Interviewer: How does the starting design, a 92-residue minibinder, sit on its target, a DUF2155 domain-containing protein from Alphaproteobacteria?

Target: MKRFALIAALLAATGATAQQKAQSGPGAMLRGLDKVSGQTVDVEMRNGQTLPVFGLDVALGDCRYPADNPTGDAFAYLTIWEKGRTDQLFDGWMIATSPALNALDHARYDVWVMRCITASGD

Starting design: PLSKESAKKILKEFLKIALKYLLPLDNTIGAVKMLKEVTEEFMKEAEKEDNMDKLLKELIKIFKKVKEKYGFSDEIYNKIKNEFLEAIKENQ

A model of the two together, with the target as the first chain:
């Protein structure tokens, strides 16, 4: 006997609760820093690419951005290794406007997200 | 001091796990704002505390309070909390 009691959910419609939506773009602009030399590089990446950034290999999984303000922030999923190693230095989301929330912790190199490449071709 | 470094290590582990669960959601912007507030409130309280168990309890208390303010479910809260507490046990 199947009982799907469809209790009509008395979800109080909360009217105009404005949730800011994010959407995925095809890639990201990253910046790397070599703290020893003081050199920086800007790297354009596509989702699914792994590229070298100084002594690191950096993989981009996704870049999400606010749908109604695409240049206002960027959320990049990154996986980072030192070259020649198999254990990850970093595996997670970085946030362009709040890089300290989840920063790479490396004595020599830094890598962070600048912006997403947006669906309109940015 | 050692308490400030311990608090930062706890918070880093928490944020890594929380971002993993929250950033793929539709309300990504709200999640980022919520986690910023958790971070700010926790670091302010953590300057007064050296005890690891109390720091863990304070972070979880702040997270529960702030996530309710931003409207995140108990289900996602429990997933993040449980994985975080398990990760802390494995690091002992």
């Amino acid at each position: 006997m199947k009982r799907f009691a469809l209790i009509a959910a008395l979800l109080a419609a909360t009217g105009a609760t404005a949730q800011q939506k994010a959407q995925s773009g095809p890639g990201a602009m990253l910046r790397g820093l070599d703290k020893v030399s003081g050199q920086t590089v800007d790297v354009e990446m596509r989702n699914g690419q792994t590229l070298p950034v100084f002594g690191l290999d950096v993989a981009l999984g996704d870049c999400r951005y606010p749908a109604d303000n695409p240049t206002g922030d960027a959320f990049a999923y990154l996986t980072i290794w030192e070259k020649g190693r198999t254990d990850q230095l970093f595996d997670g989301w970085m946030i362009a406007t709040s890089p300290a929330l989840n920063a790479l912790d490396h004595a020599r190199y830094d890598v962070w997200v600048m912006r997403c490449i947006t669906a309109s071709g940015d | 001091p050692l308490s400030k470094e311990s608090a930062k290590k706890i918070l880093k582990e928490f944020l890594k796990i929380a971002l993993k669960y929250l950033l793929p959601l539709d309300n990504t912007i709200g999640a980022v704002k919520m986690l910023k507030e958790v971070t700010e409130e926790f670091m302010k309280e953590a300057e007064k505390e050296d005890n690891m168990d109390k720091l863990l309890k304070e972070l979880i208390k702040i997270f529960k309070k702030v996530k309710e303010k931003y409207g995140f479910s108990d289900e996602i809260y429990n997933k993040i909390k449980n994985e975080f507490l398990e990760a802390i046990k494995e690091n002992q």

Designer: It uses its first two helices and the loop between them. Binder Leu19, Leu23, Ile29 and Val32 cover a hydrophobic patch on the target's strands, around Phe75, Trp93 and Ile95, while backbone hydrogen bonds hold target Arg64. Binder Lys12, Leu15 and Lys36 meet a target loop spanning Ser98 to Asp105. All structures and binding outcomes here are computed, not measured.

Interviewer: What does T39K do in helix 2?

Designer: Computed binding is essentially unchanged, so Thr39 stays. Threonine rests against target Leu101, whereas lysine only grazes it and Ala100, suggesting that this contact matters little.

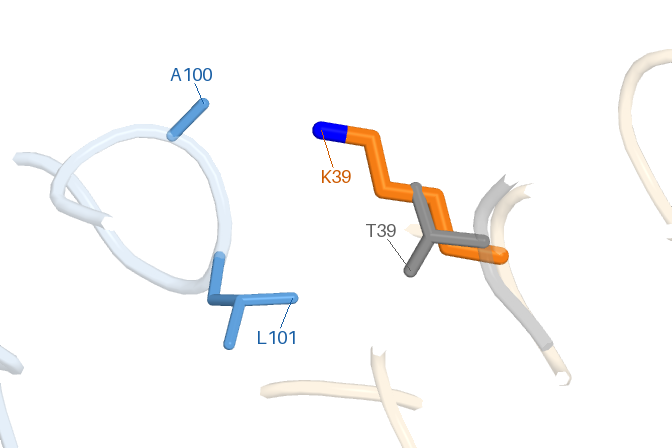
T39K beside target Ala100 and Leu101, with the old side chain gray, the new one orange and target residues blue. Throughout, dashed lines are the polar contacts of just the one model drawn; only those that persist from model to model count as bonds in the text.

Interviewer: And L25Q, in the connecting loop?

Designer: It is predicted to be tolerated, without gain, and is not kept. Either residue bonds to target Arg64 through its backbone, which may explain the indifference to the side chain.

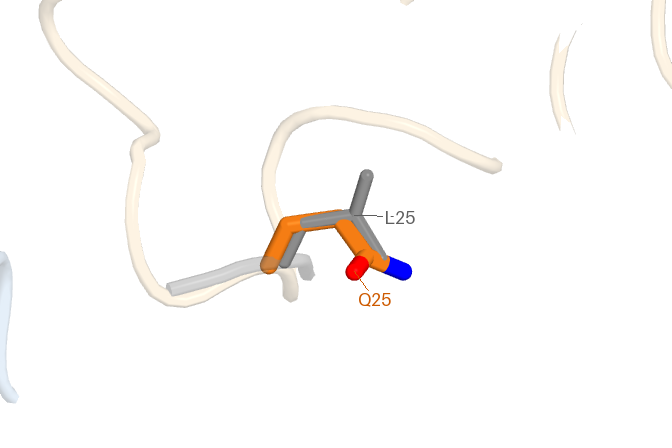
L25Q, with no target residue near enough to draw.

Interviewer: How does L15N fare in helix 1?

Designer: Predicted binding is stronger, and Asn15 enters the working design. Asparagine keeps leucine's contact with target Leu101 and adds a hydrogen bond to its backbone, plausibly because an amide suits a loop's exposed peptide groups. Other contacts shift too: binder Lys12 trades its salt bridge with target Asp105 for a bond to the backbone of Ala103, and binder Leu25 loses its bond to target Arg64.

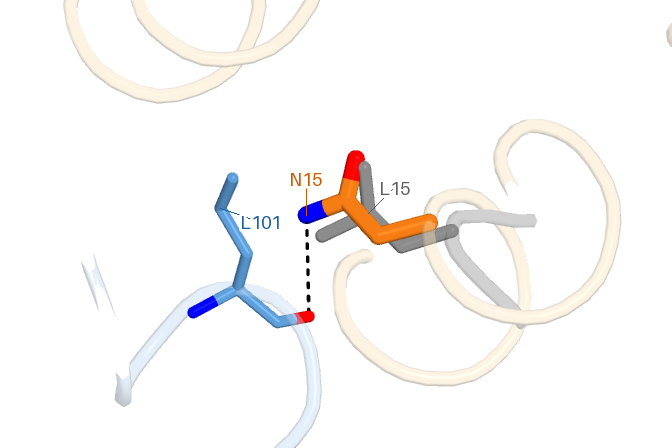
L15N beside target Leu101.

Interviewer: What about L23M, ending helix 1, together with E68D in helix 3?

Designer: The pair outperforms the working design in silico, and both are carried forward. Methionine still lies against target Phe75 and Trp93, and its backbone now bonds to Arg64. Binder position 68 has no steady target contact either way, so the flexible methionine is the likelier contributor, though neither replacement is tested alone.

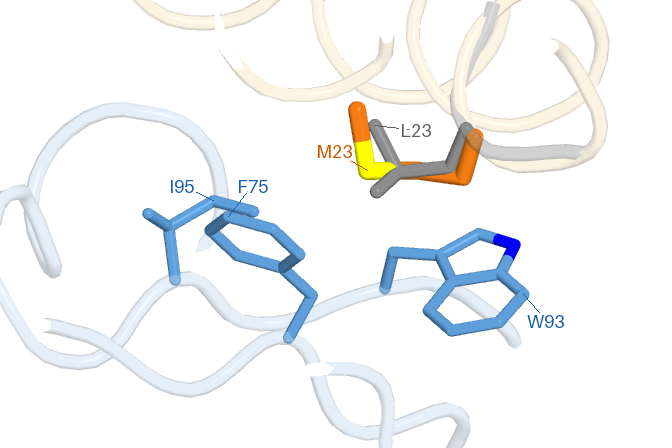
L23M with target Phe75, Trp93 and Ile95.

Interviewer: And K12I in helix 1 with D26N in the loop?

Designer: Computed binding goes down, so both are dropped. Isoleucine loses lysine's hydrogen bond to target Ala103 and merely brushes Asn102, while binder position 26 stays in faint contact around target Lys21. The lost bond may be responsible, but the two effects cannot be separated.

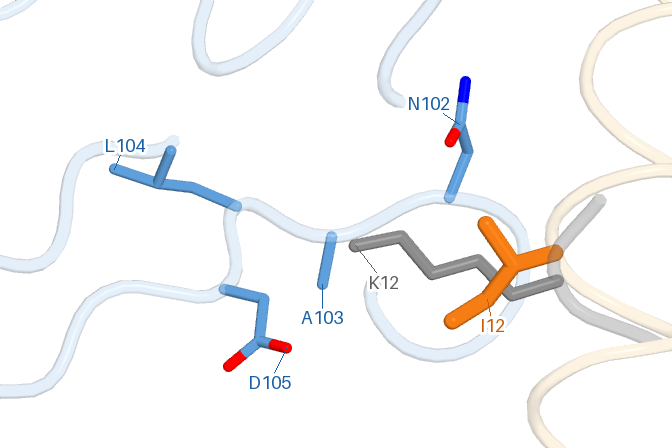
K12I near target Asn102, Ala103, Leu104 and Asp105.

Interviewer: What happens with M23F plus K36L in helix 2?

Designer: This design is predicted to bind far worse and is set aside. Phenylalanine contacts target Phe75, Trp93 and Ile95, but the backbone bond to Arg64 disappears. Leucine stays against target Ser98 and Leu101, without lysine's hydrogen bond to Ser98. Either loss could matter.

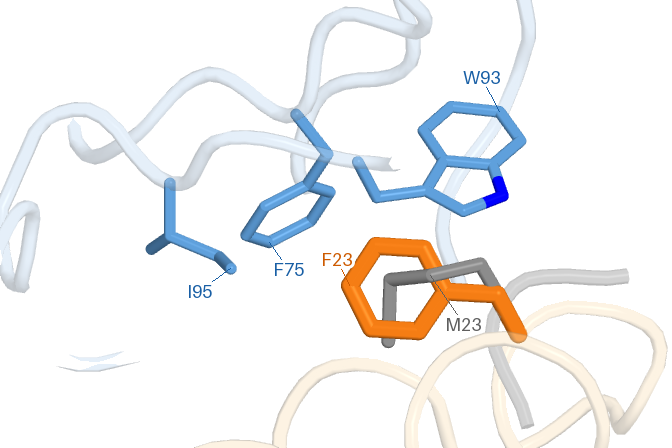
M23F with target Phe75, Trp93 and Ile95.

Interviewer: How about K16T in helix 1?

Designer: Predicted binding holds level, and Lys16 remains. Lysine skims target Asp91 and Asn102. With threonine, binder positions 16 and 12 both hydrogen-bond to that asparagine, so extra bonds do not guarantee a gain.

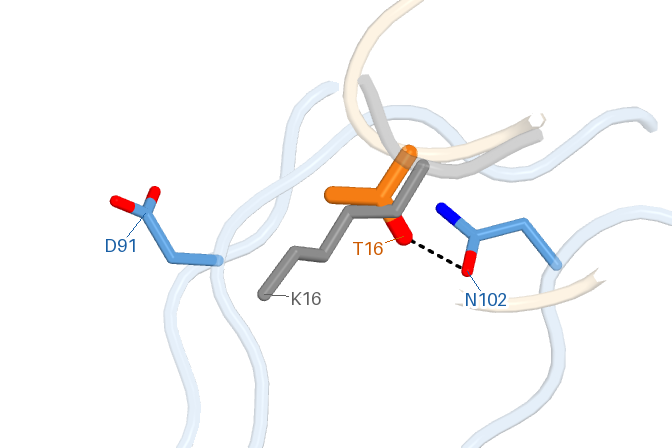
K16T near target Asp91 and Asn102.

Interviewer: What does L35M do in helix 2?

Designer: It is neutral in silico and is not adopted. Methionine makes fuller contact with target Leu101, and binder Met23 reaches target Ile95, but binder Leu19 loses target Trp93. These shifts may cancel.

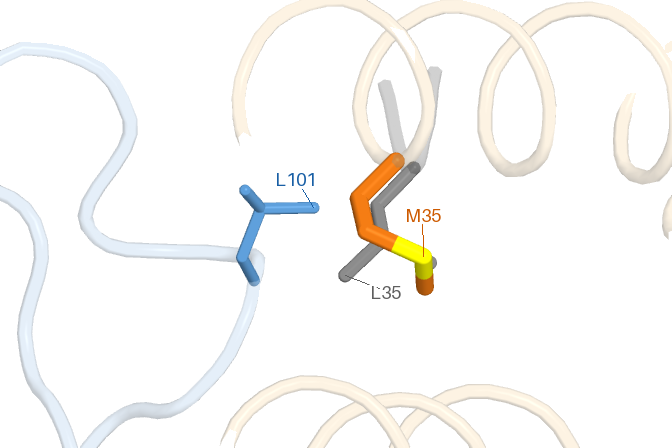
L35M beside target Leu101.

Interviewer: And M23Y, back in helix 1?

Designer: Computed binding drops sharply, so Met23 stays. Tyrosine keeps the backbone bond to target Arg64, leans against that residue and still meets Phe75 and Trp93, so the contacts don't explain the drop. Both designs with a ring here fare badly, hinting that a rigid, bulky side chain fits poorly.

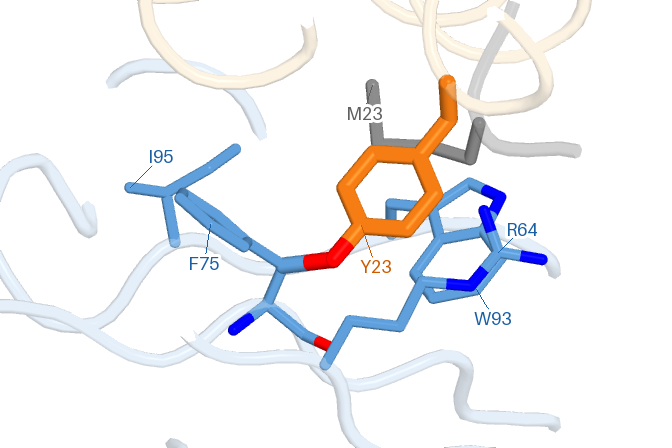
M23Y among target Arg64, Phe75, Trp93 and Ile95.

Interviewer: What about T28A, at the start of helix 2?

Designer: Predicted binding is much stronger, and Ala28 joins the working design. Alanine gives up threonine's contact with target Ala22 but keeps Phe75. Meanwhile, the backbones of binder Pro24 and Leu25 gain hydrogen bonds to target Arg64, and binder Asp26 settles against target Lys21. The smaller side chain probably lets the loop sit closer.

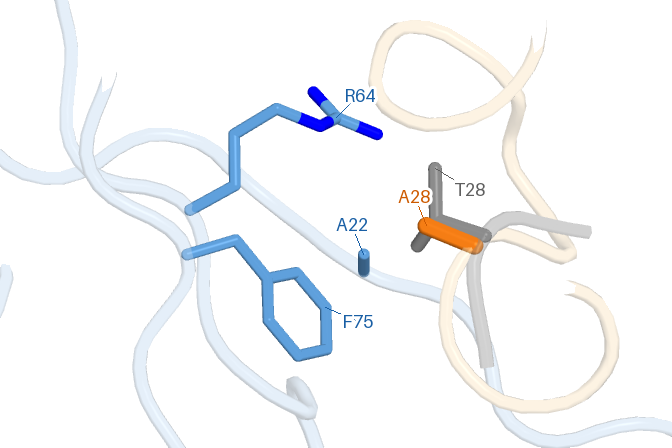
T28A with target Ala22, Arg64 and Phe75.

Interviewer: And A28M at the same position?

Designer: That is predicted to be severely damaging, so alanine is retained. Methionine reaches beyond target Phe75 to Ala22, Arg64 and Trp93. However, binder Leu19 loses target Trp93 and Ile95, and binder Met23 loses its bond to target Arg64. Bulk here seems to wedge helix 1 away.

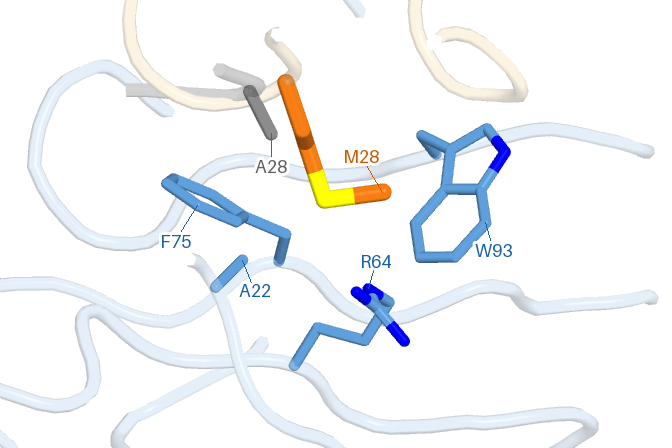
A28M among target Ala22, Arg64, Phe75 and Trp93.

Interviewer: How does I29M fare, one residue along?

Designer: Computed binding hardly moves, and Ile29 stays. Both side chains span target Gln20, Lys21, Ala22, Pro66 and Phe75, so this surface appears to accept either hydrophobic shape. Binder Asn27 loses target Gln19 at no evident cost.

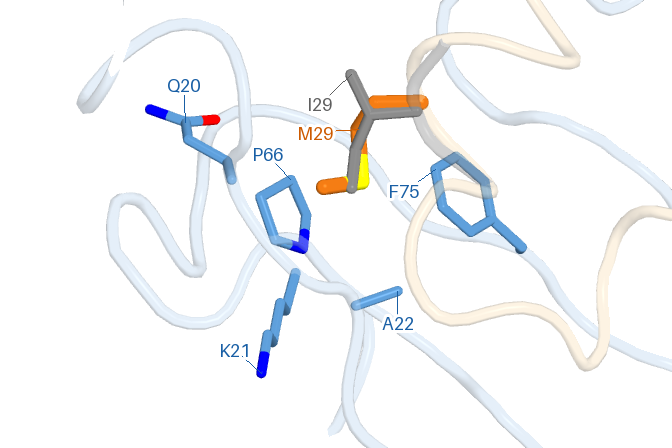
I29M with target Gln20, Lys21, Ala22, Pro66 and Phe75.

Interviewer: What does N27D do in the loop?

Designer: The design is predicted to bind about equally well, and the replacement is left out. Both residues lie against target Gln19, whose uncharged side chain seems indifferent to the added negative charge.

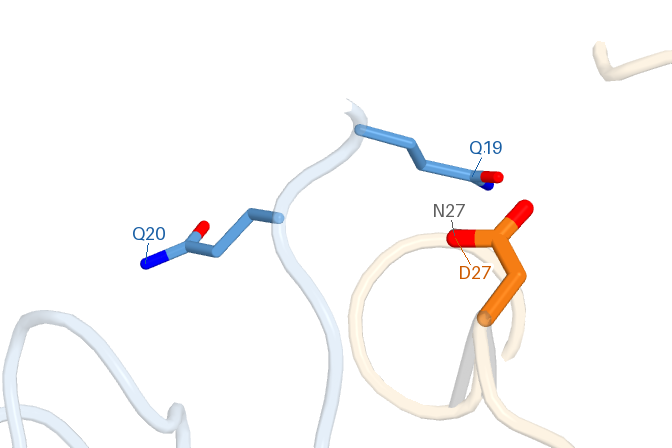
N27D near target Gln19 and Gln20.

Interviewer: And L19Q in helix 1?

Designer: Predicted binding is weaker, so Leu19 remains. Glutamine still meets target Trp93 and Ile95 but loses Asn102, although binder Pro24 gains contact with target Trp93. A polar amide probably suits this greasy patch less well than leucine does.

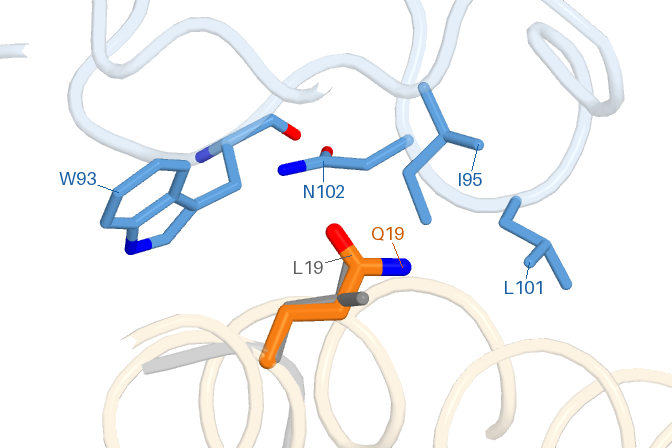
L19Q with target Trp93, Ile95, Leu101 and Asn102.

Interviewer: What about N51D, in the loop after helix 2?

Designer: It makes no appreciable difference in silico and is not kept. Neither residue has lasting contact with the target.

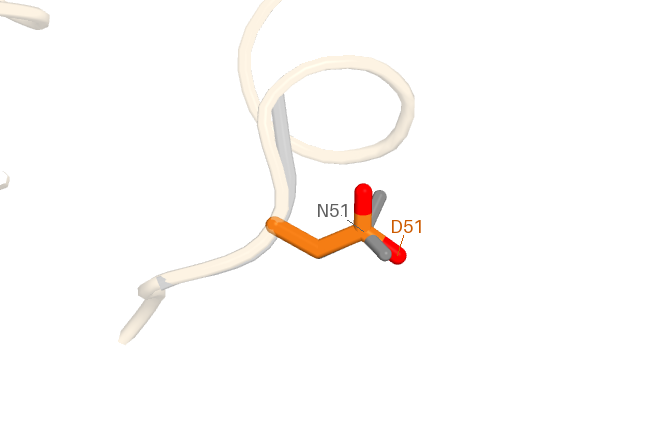
N51D, with no target residue close enough to show.

Interviewer: How does D26P fare in the first connecting loop?

Designer: Proline is predicted to be tolerated but no better, so Asp26 stays. Contact with target Lys21 goes, while the backbone-to-backbone hydrogen bond with Ala22 survives, suggesting that the main chain matters more here.

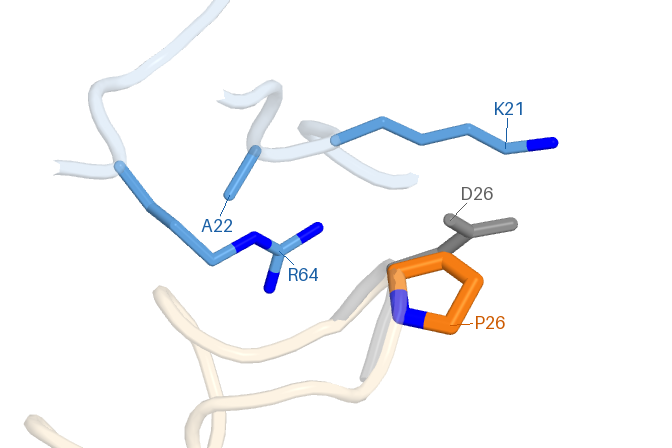
D26P near target Lys21, Ala22 and Arg64.

Interviewer: And D68K in helix 3?

Designer: Computed binding stays about the same, and the working design keeps Asp68. Neither residue engages the target steadily, which probably explains why reversing the charge has so little effect.

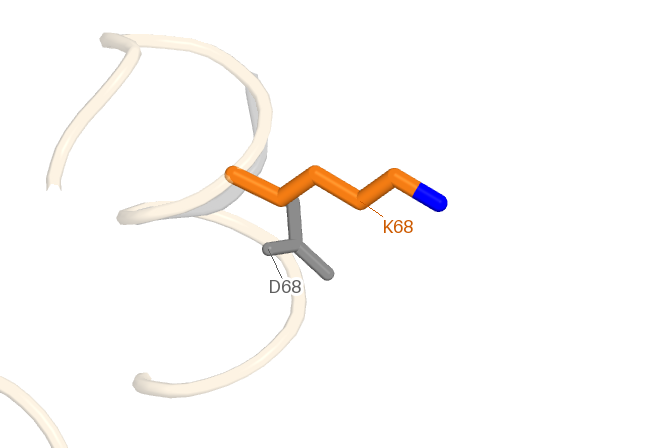
D68K, with no target residue within drawing range.

Interviewer: Which design is best overall?

Designer: The one carrying L15N, L23M, T28A and E68D. It is predicted to bind far better than the start, with a confidently modelled interface.

Final design: PLSKESAKKILKEFNKIALKYLMPLDNAIGAVKMLKEVTEEFMKEAEKEDNMDKLLKELIKIFKKVKDKYGFSDEIYNKIKNEFLEAIKENQ

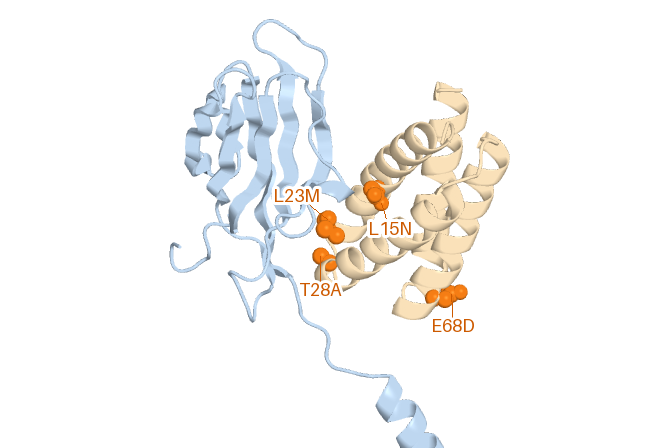
The final complex, with the target pale blue, the binder pale orange and side chains that differ from the start as orange spheres.

Interviewer: What does this target want from a binder?

Designer: The predictions favor nonaromatic hydrophobic side chains over target Phe75, Trp93 and Ile95, supplied by binder Leu19, Met23, Val32 and either isoleucine or methionine at 29. They favor a small alanine at 28, apparently leaving the backbone of binder residues 23 to 26 free to bond with target Arg64 and Ala22.

Along the target's loop, they favor hydrogen-bonding side chains, most clearly binder Asn15 against the backbone of target Leu101. Binder Lys12 and Lys36 also look worth keeping, though that evidence comes from paired replacements.

The things to avoid are bulk at binder position 28, aromatic rings at 23 and a polar side chain such as glutamine at 19. Added contacts alone are a poor guide, since a larger side chain can touch more of the target while displacing its neighbors.